# Binder variants against a STAS domain-containing protein

Target, a STAS domain-containing protein from Chloroflexota: MIVAALAIHHSRRMNMDLVQTSQMQGNVPVTVFHIQDRINLSNYKLMEDAAKQAYENGTRDLVIDLSKTDSLTSIGIRALVAIYKLLGTDGGKHLKLAGVIPPMREMFNVAGITGFIEIYDTVDEAVASF

Starting binder: MRYEELLATFPPEEQKRTKKAVKMLRRPEQLILEGYTFEEAAEIAVAEDAAAGDGPMSDSEFTDVVDRLFQKFRARA

Predicted structure:
């Protein structure tokens, strides 16, 4: 029982390490996820779960800061689309990205992400755009 | 570097598989923008691929092709 409890605590600590959450006030309240690492098969659910939890807690407008993310796989693209859909049930554009480095911007262009998710150079610009 | 320039550097058969994978990557997103649910869009995209007659792409091949393409964009940064 004690070993299982320690394993559960370690898993929860990993969740907090990937996504740092802050709240910013622009024209509206905006939740900001500061992603601390690359996104892949092993951690994409942490980002999805953080968005679901924020939505359940009242978040409607979200910026994901990818400035520390140098790599994102196809499963990470699927996670971003899932978050876009979660926030976009009213047809609005409530998910925006910030700090996307040039190689990842080309990946997003190929994936068609730039056709429906707005990308800004900085978090402040993305927040102001709501 | 633009996708089409990078694609042109691949062997011809690899170009064909890459174009197919990119179409499969983009198609569910287009359907979601048209109002389908995520589940509906995935089902429609799979059905369209099965009907295309150019040989299906498994989930593992799709992932490998897309992720290799993304790695090449990163390597050229």
């Amino acid at each position: 029982m004690i070993v299982a409890a320690l394993a559960i605590h370690h898993s929860r600590r990993m969740n907090m390490d990937l996504v740092q959450t802050s709240q910013m006030q622009g024209n509206v309240p905006v939740t900001v996820f500061h992603i601390q690492d690359r996104i892949n098969l092993s951690n994409y659910k942490l980002m999805e779960d953080a968005a679901k939890q924020a939505y359940e807690n009242g978040t409607r407008d979200l910026v994901i800061d990818l400035s520390k993310t140098d790599s994102l796989t196809s499963i990470g693209i699927r996670a971003l689309v899932a978050i876009y859909k979660l926030l976009g049930t009213d047809g609005g554009k409530h998910l925006k990205l910030a700090g996307v480095i040039p190689p990842m911007r080309e990946m997003f262009n190929v994936a068609g992400i730039t056709g429906f998710i707005e990308i800004y150079d900085t978090v402040d610009e993305a927040v102001a755009s709501f | 570097m633009r996708y089409e320039e990078l694609l042109a550097t691949f062997p011809p058969e690899e170009q064909k598989r890459t174009k197919k994978a990119v179409k499969m990557l983009r198609r569910p997103e287009q359907l979601i923008l048209e109002g389908y649910t995520f589940e509906e869009a995935a089902e429609i995209a799979v059905a369209e691929d099965a009907a295309a007659g150019d040989g299906p792409m498994s989930d593992s091949e799709f992932t490998d092709v897309v992720d290799r393409l993304f790695q090449k964009f990163r390597a050229r940064a």

All structures and effects on binding described here are inferred by computation, not observed in experiments.

## Binder helices 2 and 3

In trial 1, the predicted outcome of the binder edits Arg26→Ser and Leu33→Gln is a loss of binding. In the starting design, Arg26 grazes target Asn109, Val110 and Ala111, while Leu33, also on helix 2, has no consistent partner. The variant cannot be placed reliably on the target, and neither edit can be blamed alone. The starting design remains the parent sequence, the best so far and the base for the next edit.

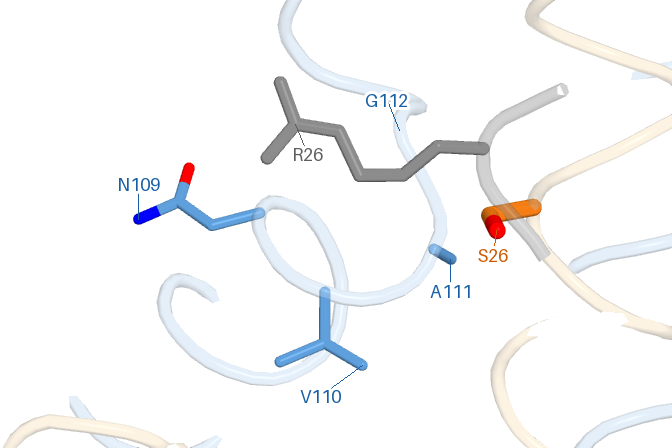
Binder edit Arg26→Ser, with the old side chain in gray, the new one in orange, and target Asn109, Val110, Ala111 and Gly112 in blue. The close-ups each come from a single predicted structure, whose polar contacts are dashed; the text counts only contacts that most of the models share.

With Arg26→Val alone, in trial 2, predicted binding goes down sharply. The light contacts of Arg26 give way to a complex with no dependable arrangement. Those contacts hardly explain so large an effect, though a short, β-branched residue gives up arginine's reach, charge and preference for helices.

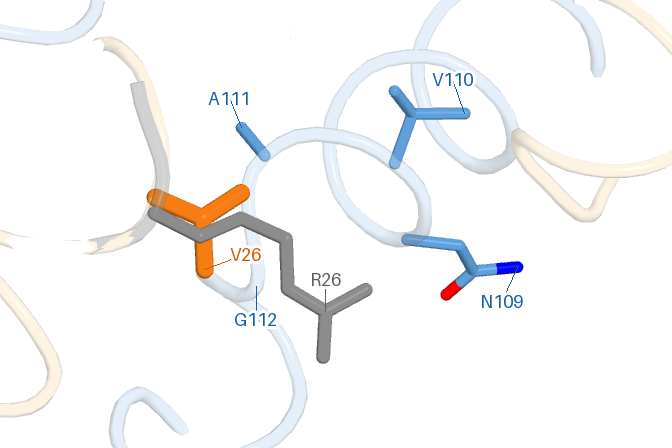
Binder edit Arg26→Val, overlaid on the parent's pose beside target Asn109, Val110, Ala111 and Gly112.

Under Arg26→Met and Phe38→Leu, in trial 3, the interface is expected to become much weaker. Methionine keeps a long chain at position 26 but no charge, and leucine replaces a helix 3 ring that rests against target Val81 and Lys85. No clear binding mode emerges, and the two effects cannot be separated.

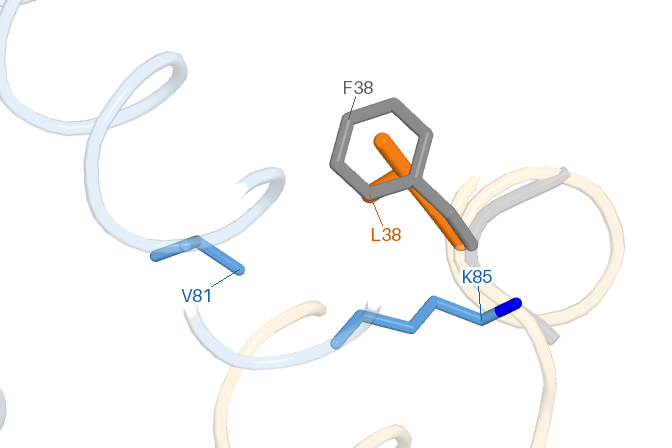
Binder edit Phe38→Leu, overlaid on the parent's pose near target Val81 and Lys85.

For Leu25→Lys, in trial 4, the prediction is that binding is far down. Leu25, on helix 2, lies against target Ala111, whereas the lysine variant finds no settled position. A likely reason is the cost of drawing a charge out of water onto a nonpolar surface.

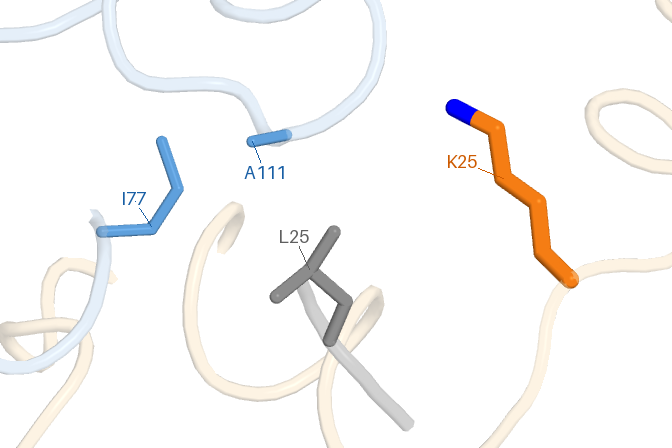
Binder edit Leu25→Lys, overlaid on the parent's pose near target Ile77 and Ala111.

## Binder helix 4 and the turn between helices 2 and 3

In trial 5, the computed outcome of Arg74→Lys is a gain in binding. Arg74, on helix 4, touches and hydrogen-bonds to target Ser71, while lysine lies against target Pro103 instead. Elsewhere, binder Glu29 moves from target Phe116 to Ala111, binder Phe38 moves from target Val81 to Arg78, and binder Ile32 reaches target Val81. The gain may therefore reflect a broader reseating of the binder. Lys74 enters the parent sequence.

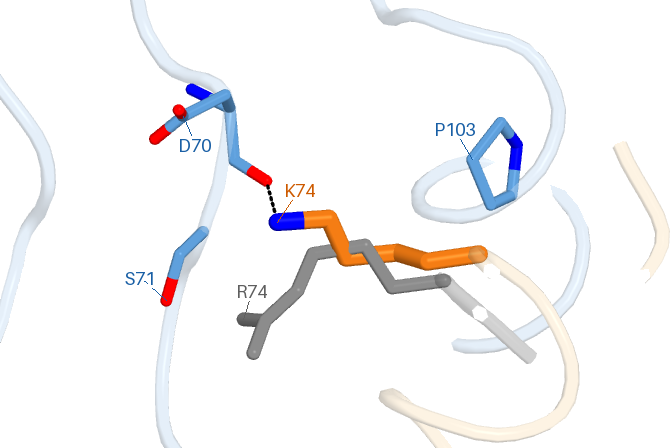
Binder edit Arg74→Lys with target Asp70, Ser71 and Pro103.

With Leu33→Phe, in trial 6, modelled binding goes down. Leu33 now meets target Tyr84 and Phe116, and phenylalanine keeps those partners without adding any. Binder Glu29 loses target Ala111, suggesting that the larger ring disturbs the fit of helix 2.

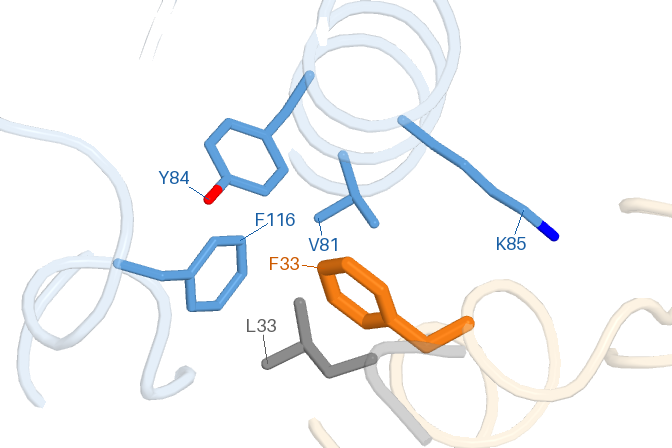
Binder edit Leu33→Phe with target Val81, Tyr84, Lys85 and Phe116.

Under Gly35→Trp, in trial 7, the interface is predicted to become much weaker. Gly35 sits in the loop after helix 2 and only brushes target Lys85, and the variant has no trustworthy placement. The turn may need backbone angles that favor glycine, or may lack room for an indole ring.

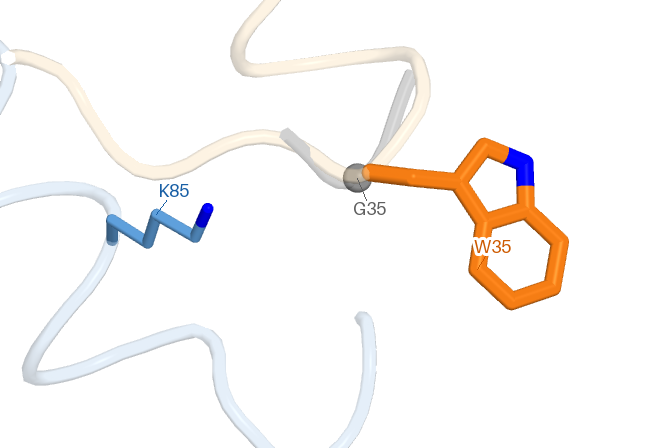
Binder edit Gly35→Trp beside target Lys85.

For Phe38→Ile, in trial 8, the calculation puts binding up by a large margin. Phe38 leans on target Arg78, whereas isoleucine also reaches target Tyr44, Ile75, Ala79 and Ala82. Binder Glu39 gains a hydrogen bond to target Tyr44, and binder Ile32 meets target Arg78. The compact, branched side chain plausibly lets helix 3 settle closer to the target's small alanines. Ile38 is carried forward with Lys74.

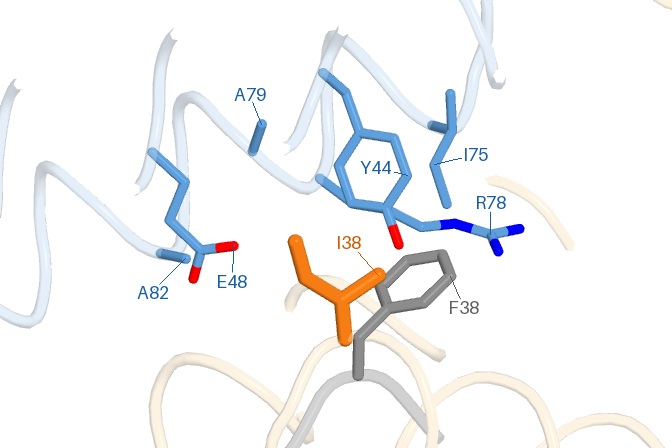
Binder edit Phe38→Ile, with the earlier binder overlaid on the new pose, among target Tyr44, Ile75, Arg78, Ala79 and Ala82.

## The target surface from Pro103 to Ala111

In trial 9, the predicted outcome of Phe73→Leu is a large loss of binding. Phe73, on helix 4, spans target Pro103, Glu106, Met107 and Val110, but leucine retains only Glu106 and Met107. Binder Ile32 also leaves target Arg78 and Ala82, and new backbone hydrogen bonds elsewhere do not compensate. This stretch of target helix appears to need the breadth of an aromatic ring.

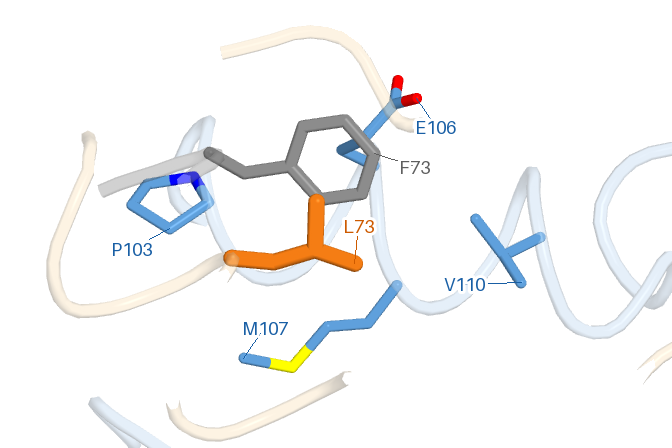
Binder edit Phe73→Leu with target Pro103, Glu106, Met107 and Val110.

With Leu25→Ile and Phe70→Ile, in trial 10, computed binding falls steeply. In the parent sequence, Leu25 contacts target Ser74 and Ala111, and binder Phe70 covers target Ser71, Pro103, Met104 and Met107. The variant's position is too uncertain to assign contacts. Both edits introduce β-branching into helices and one removes a ring, so either could be responsible.

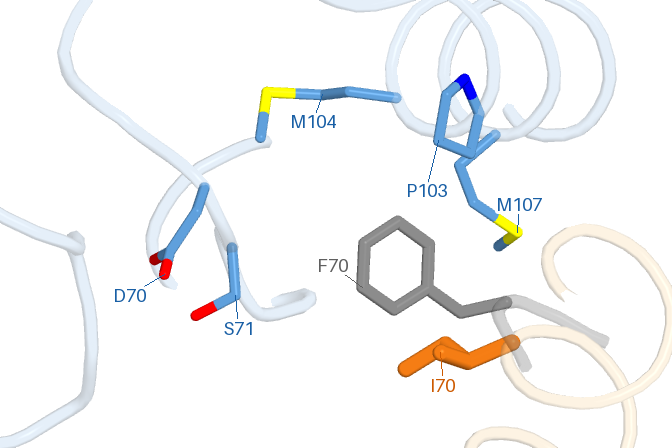
Binder edit Phe70→Ile, overlaid on the parent's pose with target Asp70, Ser71, Pro103, Met104 and Met107.

Under Val66→Ile and Phe73→Leu, in trial 11, the modelled interface becomes much weaker. Val66, on helix 4, only skims target Met107, and isoleucine there reaches target Ser74. Binder Leu73, however, keeps only target Glu106 among the ring's former partners. Trial 9 suggests that losing Phe73 suffices to explain the result, leaving the value of Ile66 unknown.

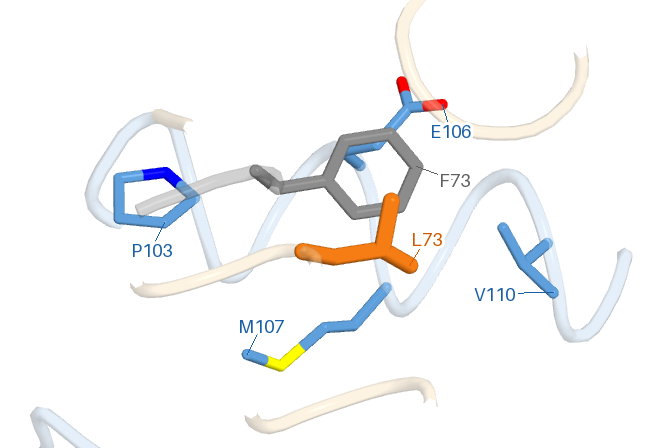
Binder edit Phe73→Leu in trial 11, facing target Pro103, Glu106, Met107 and Val110.

## The target surface around Arg78, Val81 and Ala111

In trial 12, the expected outcome of Pro28→Gln and Glu29→Ile is a gain in binding. Gln28 keeps proline's contact with target Arg78 and adds a hydrogen bond to it. Binder Ile29 retains glutamate's partners, target Val81 and Ala111, and extends to Ile113 and Phe116. A hydrocarbon side chain should suit this nonpolar patch better than a carboxylate, and removing proline may steady helix 2, but neither edit is tested alone. Both join the parent sequence.

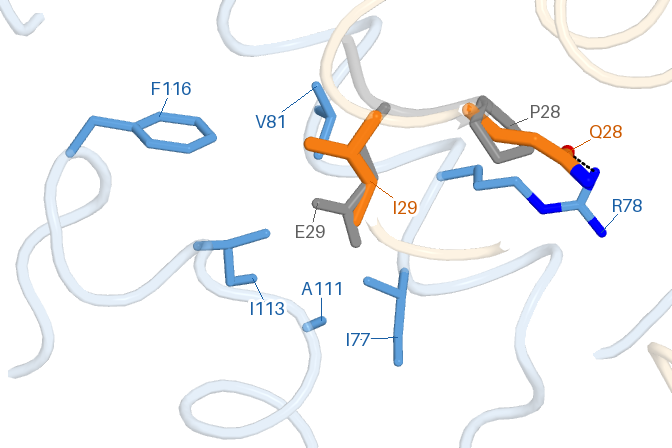
Binder edits Pro28→Gln and Glu29→Ile with target Arg78, Val81, Ala111, Ile113 and Phe116.

With Ile38→Phe, in trial 13, predicted binding goes down. The ring keeps target Tyr44 and Arg78 and picks up Ile75, but gives up Ala79 and Ala82. The hydrogen bond from binder Glu39 to target Tyr44 also disappears. As in trial 8, the smaller side chain seems to fit this site better.

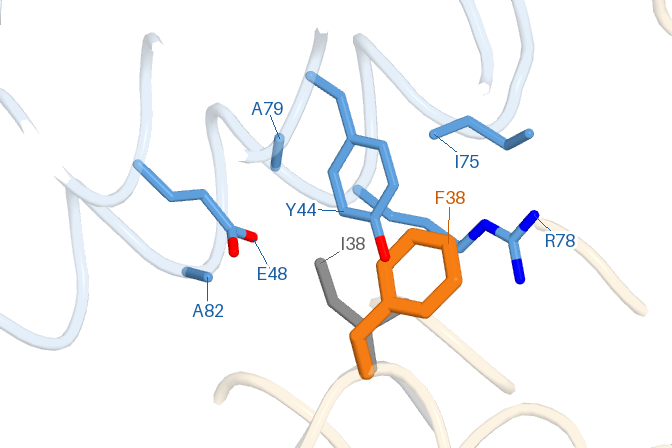
Binder edit Ile38→Phe with target Tyr44, Ile75, Arg78, Ala79 and Ala82.

Under Arg26→Phe and Ile32→Trp, in trial 14, the interface is computed to become far weaker. Arg26 by now hydrogen-bonds to the backbone of target Val110 and touches Ala111, whereas phenylalanine meets only target Gly112. Binder Trp32 keeps target Arg78 and Val81 but trades Ala82 for a backbone hydrogen bond with Lys85. Binder Leu25 and Gln28 lose their packing against target Arg78, which forms a salt bridge with binder Asp59. The missing arginine, the bulky tryptophan or both may account for the loss.

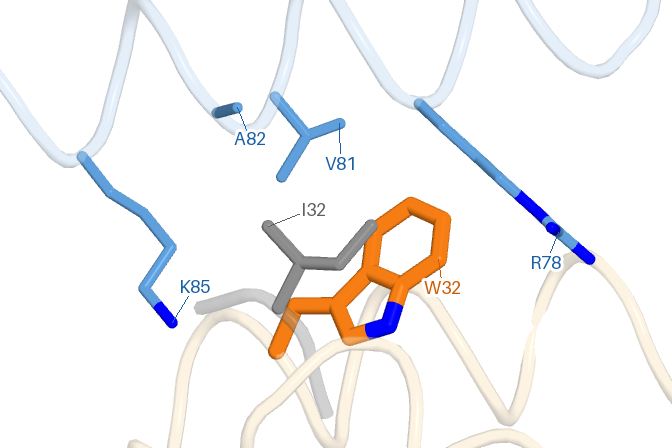
Binder edit Ile32→Trp with target Arg78, Val81, Ala82 and Lys85.

For Arg26→Lys, in trial 15, the prediction is that binding is about flat. Lysine stays against target Ala111 without the hydrogen bond to Val110, so that bond appears dispensable. Every variant with an uncharged residue here fares worse, which points to a long, positive side chain as the useful feature, although only valine is tested alone. The parent sequence keeps Arg26.

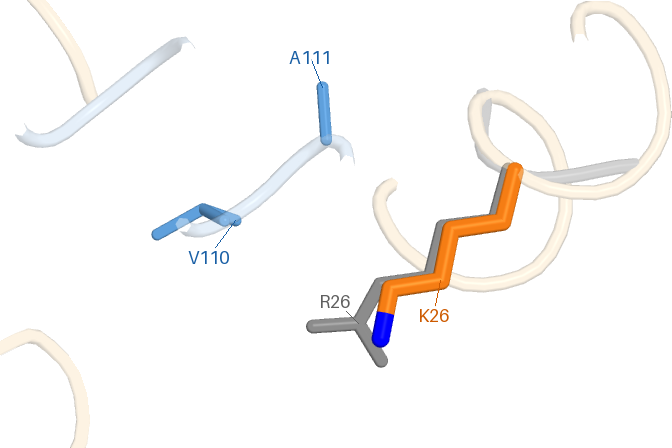
Binder edit Arg26→Lys with target Val110 and Ala111.

## The helix 4 rings and the helix 2 contacts with target Arg78

In trial 16, the modelled outcome of the binder edit Phe70→Tyr is no real change in binding. Both rings cover target Asp70, Ser71, Pro103, Met104 and Met107, and tyrosine adds a hydrogen bond to the backbone of target Asp70. That bond may only repay the cost of removing the hydroxyl from water. The edit is not retained.

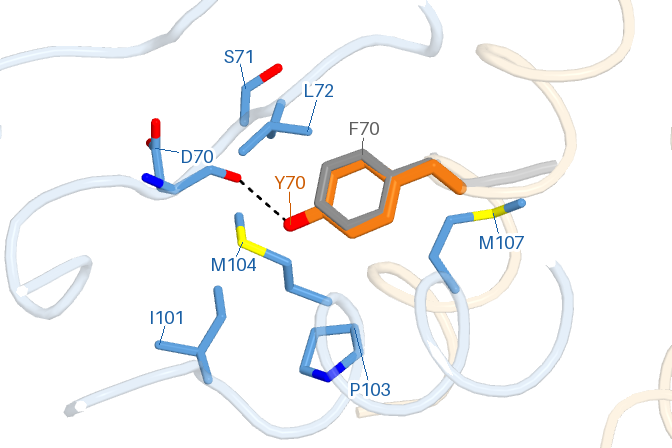
Binder edit Phe70→Tyr with target Asp70, Ser71, Pro103, Met104 and Met107.

With Gln28→His and Phe73→Tyr, in trial 17, predicted binding stays about where it is. Histidine, like glutamine, touches and hydrogen-bonds to target Arg78, and tyrosine preserves the ring's contacts with target Pro103, Glu106, Met107 and Val110. Each replacement seems to do its predecessor's job, and neither is carried forward.

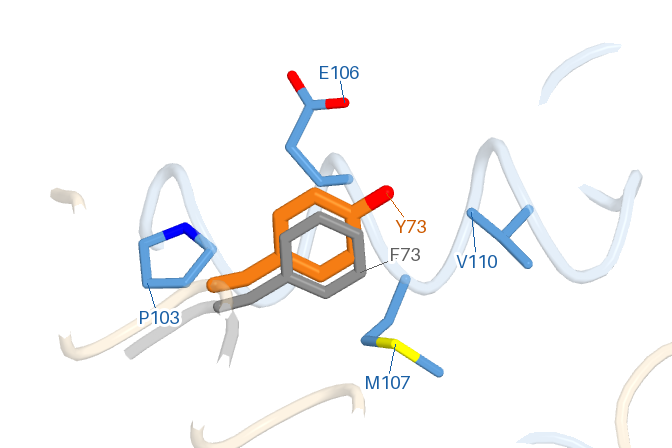
Binder edit Phe73→Tyr with target Pro103, Glu106, Met107 and Val110.

Under Ile32→Met, in trial 18, the interface is expected to become neither appreciably stronger nor weaker. Both side chains lie against target Arg78, Val81 and Ala82. Nearby, binder Ile38 exchanges target Tyr44 and Ala79 for Ile75, and binder Leu33 loses target Val81. The site appears to tolerate a flexible nonpolar residue of similar size, and the parent sequence stands.

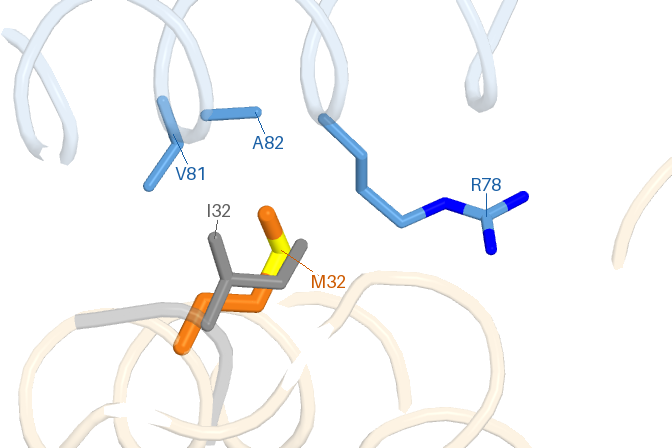
Binder edit Ile32→Met with target Arg78, Val81 and Ala82.

## The interface as a whole

The best design overall is that of trial 12, which carries Pro28→Gln, Glu29→Ile, Phe38→Ile and Arg74→Lys and is predicted to bind far better than the starting design.

Its sequence: MRYEELLATFPPEEQKRTKKAVKMLRRQIQLILEGYTIEEAAEIAVAEDAAAGDGPMSDSEFTDVVDRLFQKFKARA

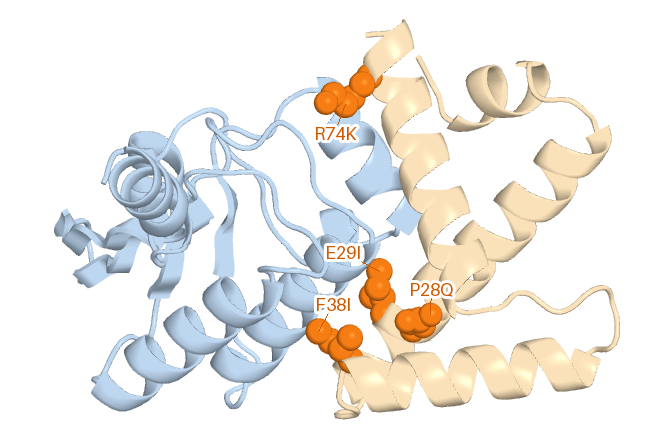
The whole final complex, with the target in pale blue, the binder in pale orange and the side chains that differ from the start as orange spheres.

Against this target, the predictions favor medium-sized nonpolar side chains on binder helices 2 and 3. Leu25, Ile29, Ile or Met at 32, and Leu33 together cover the surface around target Arg78, Val81, Ala111 and Phe116. At binder position 38, isoleucine is preferred to phenylalanine beside target Ala79 and Ala82. On helix 4, the predictions favor Phe or Tyr at positions 70 and 73, spread over target Pro103 and Met107, and lysine over arginine at binder position 74.

Around these patches, the favored designs have Arg or Lys at position 26, a hydrogen-bonding partner for target Arg78 at binder position 28, and binder Glu39 within reach of target Tyr44. An extra hydrogen bond does not by itself ensure a predicted gain. The binder changes that the predictions advise against are lysine at 25, a short uncharged residue at 26, phenylalanine at 33 or 38, a bulky replacement for Gly35, and loss of the aromatic ring at 73.